Designing an antibody against the PUA domain of a tRNA-guanine(15) transglycosylase

The target is the PUA domain of tRNA-guanine(15) transglycosylase from Picrophilus torridus, and the binder is an antibody Fv.

Target sequence: GLRVVVDDESGRFNANGYNVFFKFIKSFDTGIIPGNETLVVSEDDDLYAVGKAAVSGIEMYYYKSGVAVKVHEGVN

Starting design: VH: EVQLVESGGGLVQPGGSLRLSCATSGYTDDDYYIHWVRQAPGKGLEWVASIDVDDDKTNYNQRFKGRFTISLDKSKRTAYLQMNSLRAEDTAVYYCASNEYDYFDYWGQGTLVTVSS VL: DIQMTQSPSSLSASVGDRVTITCRASQSLSPPMAYLSHWYQQKPGKAPKVLISYVSRLQSGVPSRFSGSGSGTDFTLTISSLQPEDFATYYCQHYDLGRATFGQGTKVEIK

Backbone model:
Amino acid sequence: GLRVVVDDESGRFNANGYNVFFKFIKSFDTGIIPGNETLVVSEDDDLYAVGKAAVSGIEMYYYKSGVAVKVHEGVN
Amino acid sequence: EVQLVESGGGLVQPGGSLRLSCATSGYTDDDYYIHWVRQAPGKGLEWVASIDVDDDKTNYNQRFKGRFTISLDKSKRTAYLQMNSLRAEDTAVYYCASNEYDYFDYWGQGTLVTVSS
Amino acid sequence: DIQMTQSPSSLSASVGDRVTITCRASQSLSPPMAYLSHWYQQKPGKAPKVLISYVSRLQSGVPSRFSGSGSGTDFTLTISSLQPEDFATYYCQHYDLGRATFGQGTKVEIK
């Protein structure tokens, strides 16, 4: 599936159901479009959460604040 | 366009009960919360309760513990606030509000509840 | 629950003044929870509207004279050059997975 990679500190919060903020994204699949089901993962591809992309992958370059992925469910 | 419309406010005696309604329209999925927020005359905003439309999970401001109950009728797209054992200090405008993200982007017009002898 | 303490409770200012309103959380918030603070404007007889989300993100249509900042316990709303339409009451809010807390409000009045 389509992936957004976050730092581990953010990932621990996302695992509890918190949304993914742009500031904590390390990398992402550039093919993402808004509404895509999206996996929130560590750099080692460990799953933290699943959600929906709020913006396209290209837009993730440009935003410095706000939510990038609306989390449906964290793994915890 | 998302819209929220409150109804059910009015005059009620202390110790009485009242049920407020929040009719929602314009959402295309269930991925949002509905909240009740009240404001006493000349006072600030006070969050009362919320319900997650997707899974019916509820949250309450502990100040209203046991007296106020939020519920949802998905078929009517309407949330309710059941208020029991009303006191004069419950006199307020009651707003419903909603959020898809982490802030309240839609609000109704408010409905006035007056608790007085 | 996080409590939000807002100051001042009211202020009088002239058109053109720089105005700063502060909001303090009852406990220190680390990212990402620190970003779950928002600012609302309310005019008499109307429902509030969100001005700033996630500490510093200006909502669509909000003039650039509004800005937000903060971290940890302290969050601020600044109006760099107050305009007549900015005389209103402002509220901070913390939001946490379906639960919300508002500050008590700051009424900004014309001097």

Numbering runs sequentially along each chain, not by an antibody scheme. The target's site comprises helix residues E9, S10, F13, N16, K23 and F24, loop residues G17, Y18, N19, F21, A54, S65, G66 and V67, and strand residue K70. All structures and binding outcomes here come from scoring predicted complexes, not from measurement. Each candidate is built from the current lead, initially the starting design, and compared with it.

What happens with light-chain P31R and D96I?

Prediction: Binding is expected to be much weaker. In the current lead, P31 in CDR-L1 rests on target F24, while D96 in CDR-L3 packs against and hydrogen-bonds to target Y18. Isoleucine cannot make that side-chain bond, and arginine gives up proline's rigidity. Either could matter, but the candidate has no reliable modelled placement and is dropped.

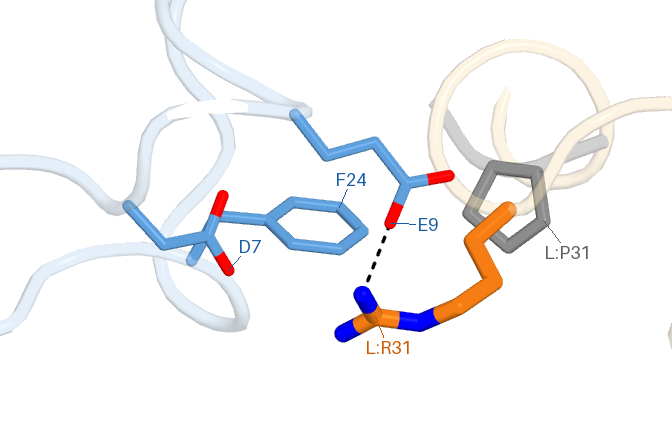
Light-chain P31R is shown near target D7, E9 and F24, with the old side chain gray, the new one orange and target residues blue. The close-ups each come from a single predicted structure, whose polar contacts are dashed; the text goes by what most predictions agree on, which may be fewer bonds.

How do light-chain M33I, Y35N and Y54W fare together?

Prediction: They are expected to hurt binding. I33 keeps target F13 and Y18, and W54 in CDR-L2 keeps target F21, G66 and V67. In CDR-L1, however, Y35 covers target F21, K23 and F24, whereas the small, polar N35 reaches only F21. Light-chain P32 also loses F21. Reduced packing may outweigh a new salt bridge from heavy-chain D29 to target K52. The current lead stands.

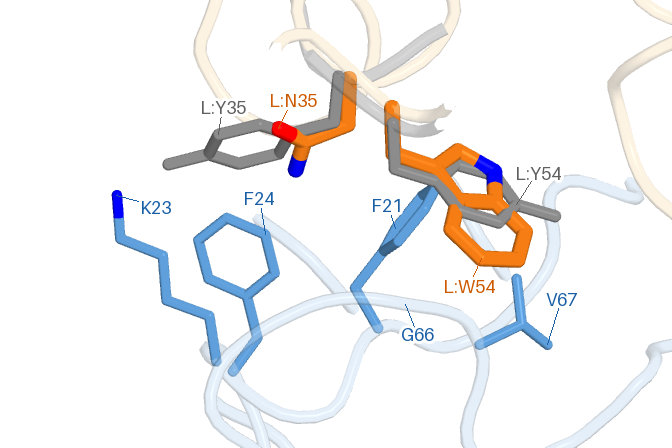
Light-chain Y54W and Y35N appear with target F21, K23, F24, G66 and V67.

What about heavy-chain Y101F with light-chain Y54F?

Prediction: This pair is predicted to improve binding, and both changes carry forward. Each removes a hydroxyl while keeping an aromatic ring. F101 in CDR-H3 retains target V67 and K70 but leaves A54, and F54 keeps the tyrosine's partners. Light-chain P32 trades target F21 for E9. Neither tyrosine shows a hydrogen bond to the target, so plain rings may suit these largely nonpolar contacts better.

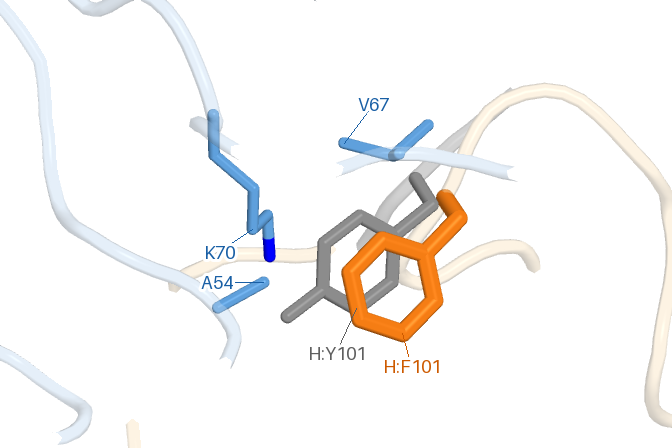
Heavy-chain Y101F is drawn beside target A54, V67 and K70.

Where do heavy-chain D52Y and light-chain P32S take the design?

Prediction: The candidate is predicted to bind more tightly and becomes the current lead. P32 packs on target E9, F13 and F24. Serine keeps F13 and hydrogen-bonds to E9 through both backbone and side chain, and light-chain S30 gains a bond to E9 too. Unlike proline, serine has a backbone NH and a hydroxyl to offer a carboxylate. That is a plausible source of the gain, though Y52 in CDR-H2 could contribute despite having no steady target contact.

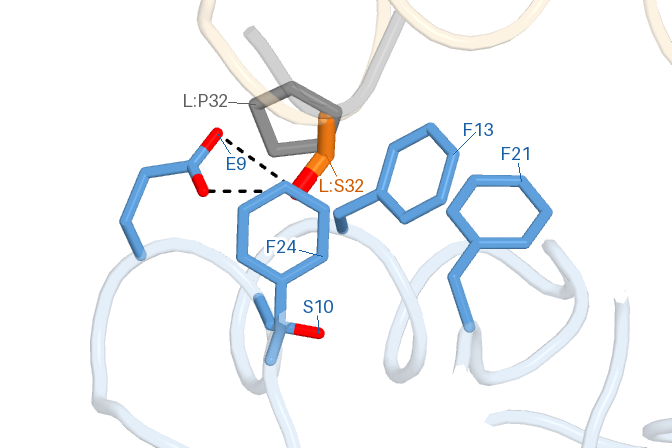
Light-chain P32S is shown with target E9, S10, F13, F21 and F24.

What is the effect of heavy-chain Y33A plus light-chain S32L?

Prediction: Affinity is expected to fall, so neither is kept. Leucine spreads over target S10, F13, Y18, F21 and F24, and light-chain Y35 gains a bond to the backbone of target G66. But light-chain positions 30 and 32 lose their bonds to E9, light-chain L36 loses F13, and heavy-chain D31 loses its salt bridge to target K70. Extra packing seems a poor trade for those interactions. Heavy-chain position 33 has no steady contact either way.

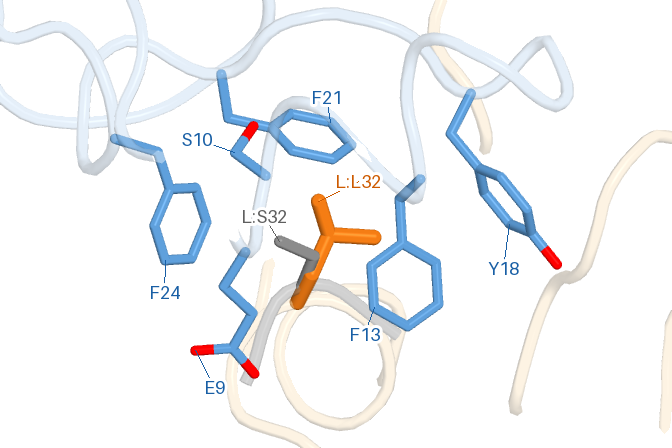
Light-chain S32L sits among target E9, S10, F13, Y18, F21 and F24.

How does heavy-chain F101W combine with light-chain L36I and D96F?

Prediction: The combination is predicted to impair binding severely and is discarded. In the current lead, L36 in CDR-L1 nestles against target F13, Y18 and F21. Isoleucine alters that shape, tryptophan adds bulk by target V67 and K70, and phenylalanine cannot hydrogen-bond to Y18. With no dependable model of the complex, these possibilities cannot be separated.

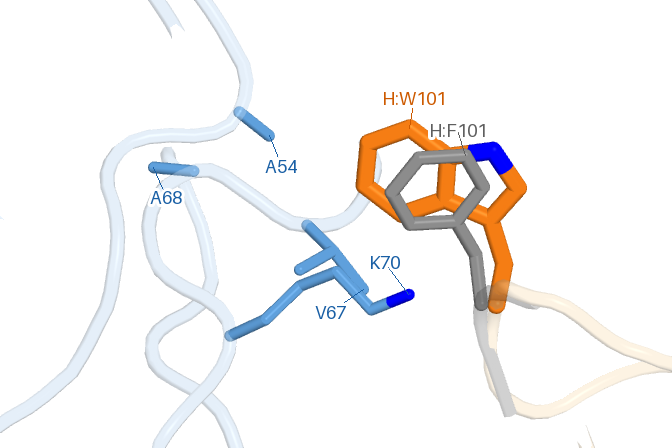
Heavy-chain F101W, laid onto the earlier design's pose, is shown near target A54, V67, A68 and K70.

What follows from light-chain Y35G and R57P?

Prediction: Much weaker binding is predicted, and the current lead stays. Glycine gives up the tyrosine's coverage of target K23 and F24 and only grazes F21. In CDR-L2, proline scarcely reaches target S65, where arginine packs. Heavy-chain E100 gains a salt bridge to target K70 as heavy-chain D31 loses packing there, which apparently cannot compensate for the missing side chains.

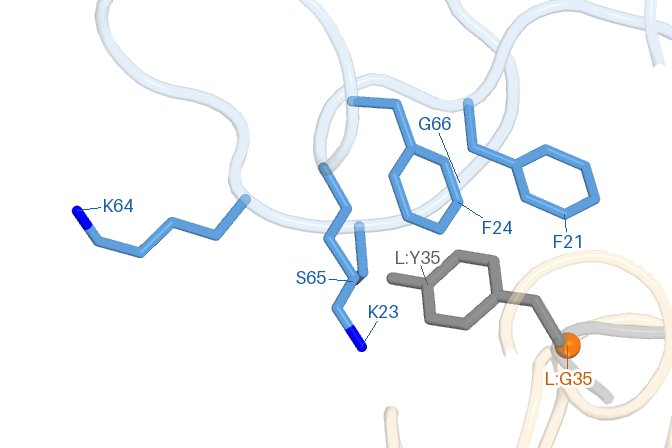
Light-chain Y35G is drawn with target F21, K23, F24 and K64 through G66.

And heavy-chain D55S with light-chain Y35M and S37V?

Prediction: These are expected to enhance affinity, and all three join the current lead. Methionine lets go of target K23 but keeps F21 and F24, suggesting that a long nonpolar side chain can serve here without a ring. Neither heavy-chain position 55 nor light-chain position 37 steadily touches the target, and heavy-chain D31 loses packing on K70. The contacts do not explain the gain.

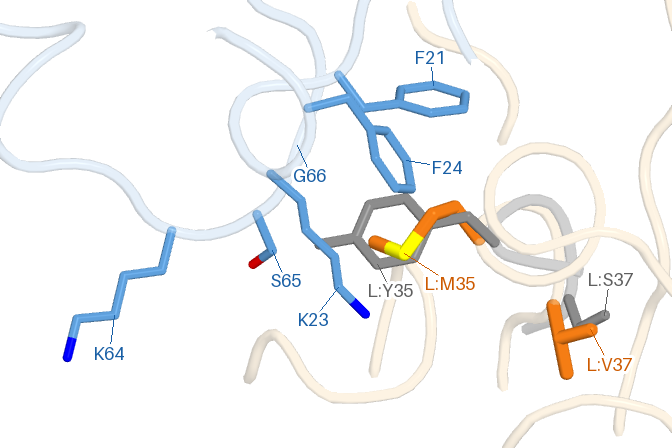
Light-chain Y35M and S37V appear near target F21, K23, F24 and K64 through G66.

What do heavy-chain D31Q, Y52L and D102I do?

Prediction: They are expected to hurt binding badly and are not retained. D31 in CDR-H1 holds target K70 by a backbone hydrogen bond and a salt bridge, while D102 in CDR-H3 hydrogen-bonds to target N19. Glutamine lacks the charge and isoleucine lacks the polarity. The candidate has no trustworthy placement, so an indirect effect from Y52L also remains possible.

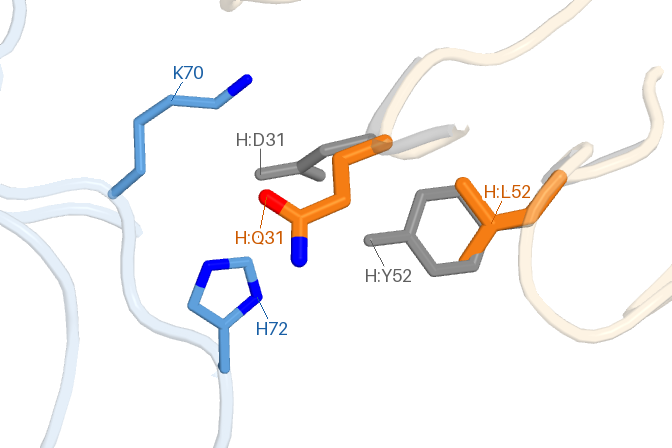
Heavy-chain D31Q and Y52L, laid onto the earlier design's pose, are shown with target K70 and H72.

How does the design respond to light-chain M35R and L97G?

Prediction: It is predicted to bind far more weakly, so both are dropped. The antibody shifts to a different pose. R35 lies on target L47 and V75 instead of F21 and F24, and G97 in CDR-L3 only brushes target E37, whereas leucine packs on Y18. Adding charge at one aromatic contact while emptying another probably undermines the original fit.

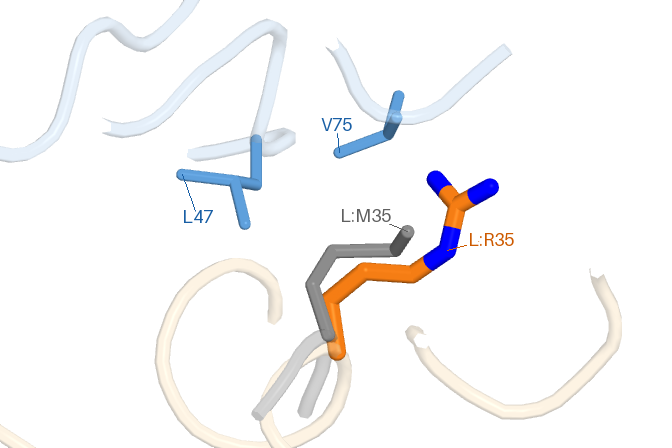
Light-chain M35R is shown by target L47 and V75, with the old binder laid onto the new pose.

What comes of heavy-chain F101Y with light-chain P31I and S32V?

Prediction: A large loss of affinity is expected, leaving the current lead in place. Y101 regains target A54, I31 keeps target E9 and F24, and V32 packs on E9, S10, F13, F21 and F24. Yet the hydrogen bonds from light-chain positions 30 and 32 to E9 vanish, and light-chain L36 loses F13. This echoes S32L, pointing again to the E9 bonds, though the other changes may add to the loss.

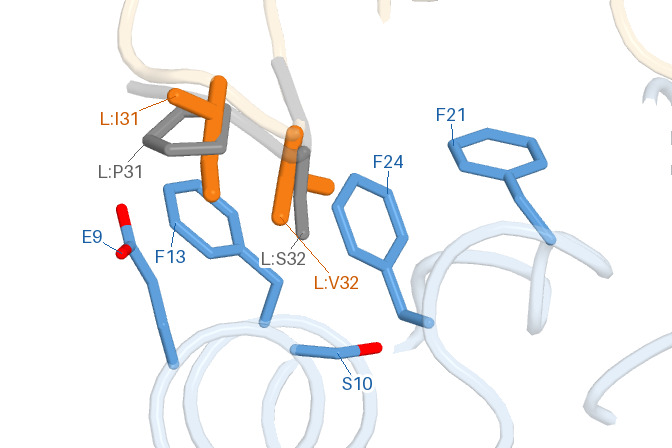
Light-chain S32V and P31I are drawn with target E9, S10, F13, F21 and F24.

How do light-chain L36Y and D96P perform?

Prediction: The pair is predicted to impair binding greatly and is set aside. Tyrosine may crowd the space that leucine fills among target F13, Y18 and F21. Proline removes the bond to Y18 and constrains the loop. These are inferences from the current lead, since the candidate's placement is uncertain.

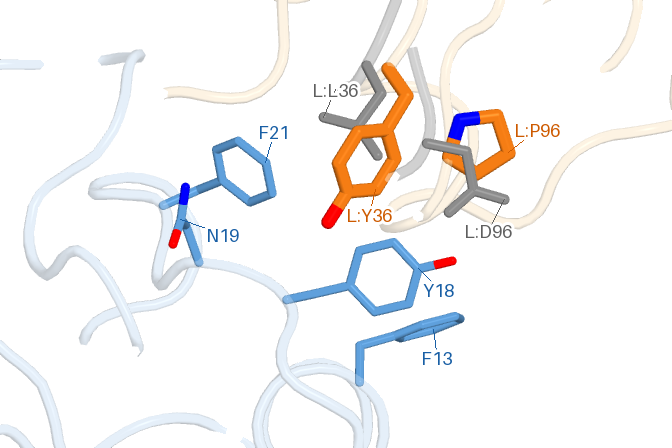
Light-chain L36Y and D96P appear with target F13, Y18, N19 and F21.

What about heavy-chain I34V with light-chain F54Y and D96E?

Prediction: This candidate is predicted to bind more weakly and is not kept. Y54 has the same partners as phenylalanine, and heavy-chain position 34 stays off the interface. Glutamate preserves the charge but loses the hydrogen bond and most contact with target Y18, although light-chain L97 picks up target G17. The extra length may fit poorly, and the restored hydroxyl may also cost something.

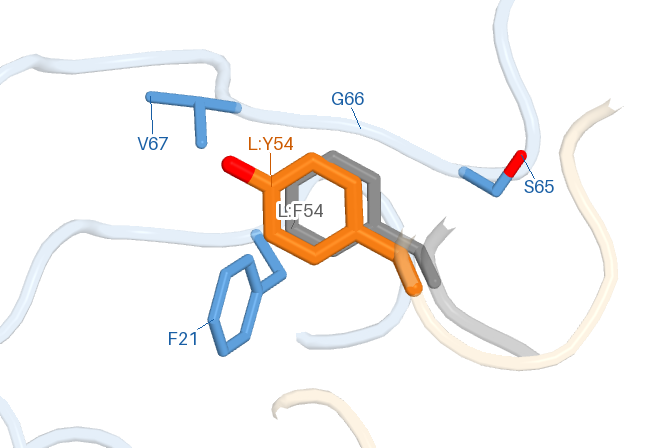
Light-chain F54Y is shown against target F21, S65, G66 and V67.

What results from heavy-chain Y52Q and light-chain L36Y?

Prediction: Affinity is expected to drop sharply, and the current lead remains. Again no convincing complex emerges with Y36, this time with D96 intact. That strengthens the suspicion of crowding among target F13, Y18 and F21, although Y52Q prevents a clean test.

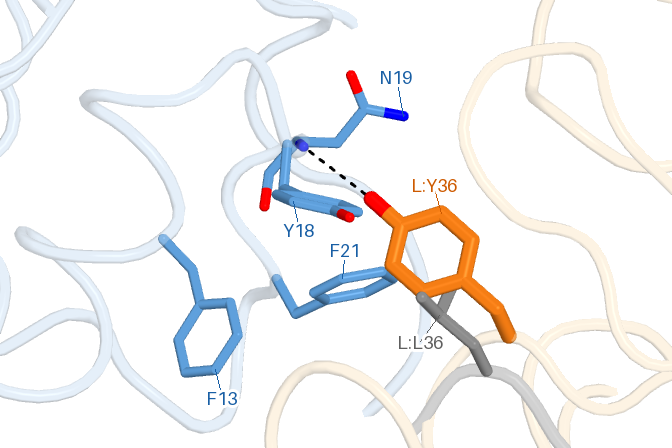
Light-chain L36Y is drawn among target F13, Y18, N19 and F21.

How do light-chain D96E and L97Q work together?

Prediction: They are expected to reduce affinity and are not adopted. Here E96 keeps both the bond and the packing with target Y18. Q97 still touches Y18 and adds a bond to the backbone of target G17, while heavy-chain F101 gains target A54. The contacts do not account for the decline, though leucine may be a better partner for the Y18 ring than polar glutamine.

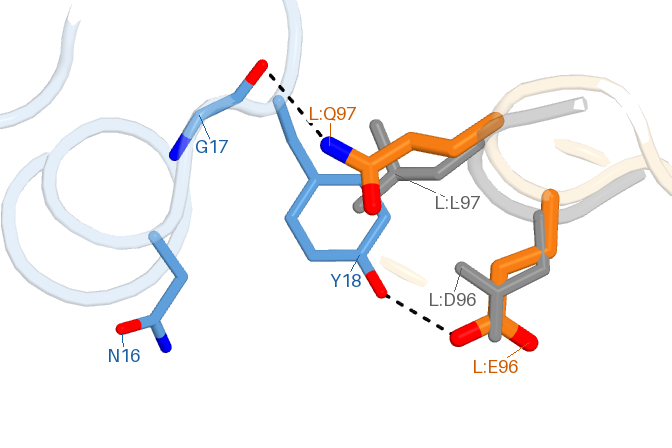
Light-chain L97Q and D96E are shown with target N16, G17 and Y18.

The best design overall carries heavy-chain D52Y, D55S and Y101F and light-chain P32S, Y35M, S37V and Y54F. It has a confidently modelled interface and is predicted to bind much more tightly than the starting design.

Final design: VH: EVQLVESGGGLVQPGGSLRLSCATSGYTDDDYYIHWVRQAPGKGLEWVASIYVDSDKTNYNQRFKGRFTISLDKSKRTAYLQMNSLRAEDTAVYYCASNEFDYFDYWGQGTLVTVSS VL: DIQMTQSPSSLSASVGDRVTITCRASQSLSPSMAMLVHWYQQKPGKAPKVLISFVSRLQSGVPSRFSGSGSGTDFTLTISSLQPEDFATYYCQHYDLGRATFGQGTKVEIK

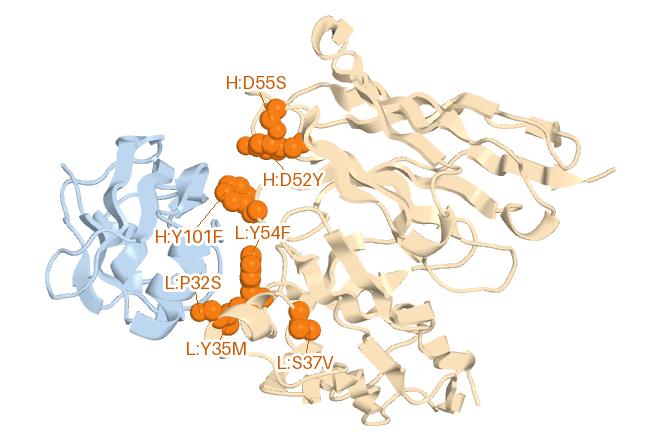
The whole final complex shows the target in pale blue, the binder in pale orange and side chains that differ from the start as orange spheres.

The predictions favor nonpolar coverage of target F13, Y18, F21 and F24, supplied by light-chain P31, M33, M35, L36 and L97. They also favor phenylalanine at light-chain 54 and heavy-chain 101, beside target V67, with light-chain R57 resting on target S65.

Around that core, they favor well-placed polar partners: light-chain S30 and S32 for target E9, light-chain D96 for target Y18, heavy-chain D102 for target N19, and heavy-chain D31 and the backbone of E100 for target K70.

They disfavor nonpolar side chains at light-chain 32, tiny, polar or charged replacements at light-chain 35, and replacing light-chain L36 or D96, even with close relatives. Since changes always come in groups, these preferences are inferred from patterns, and added contacts alone do not signal tighter predicted binding.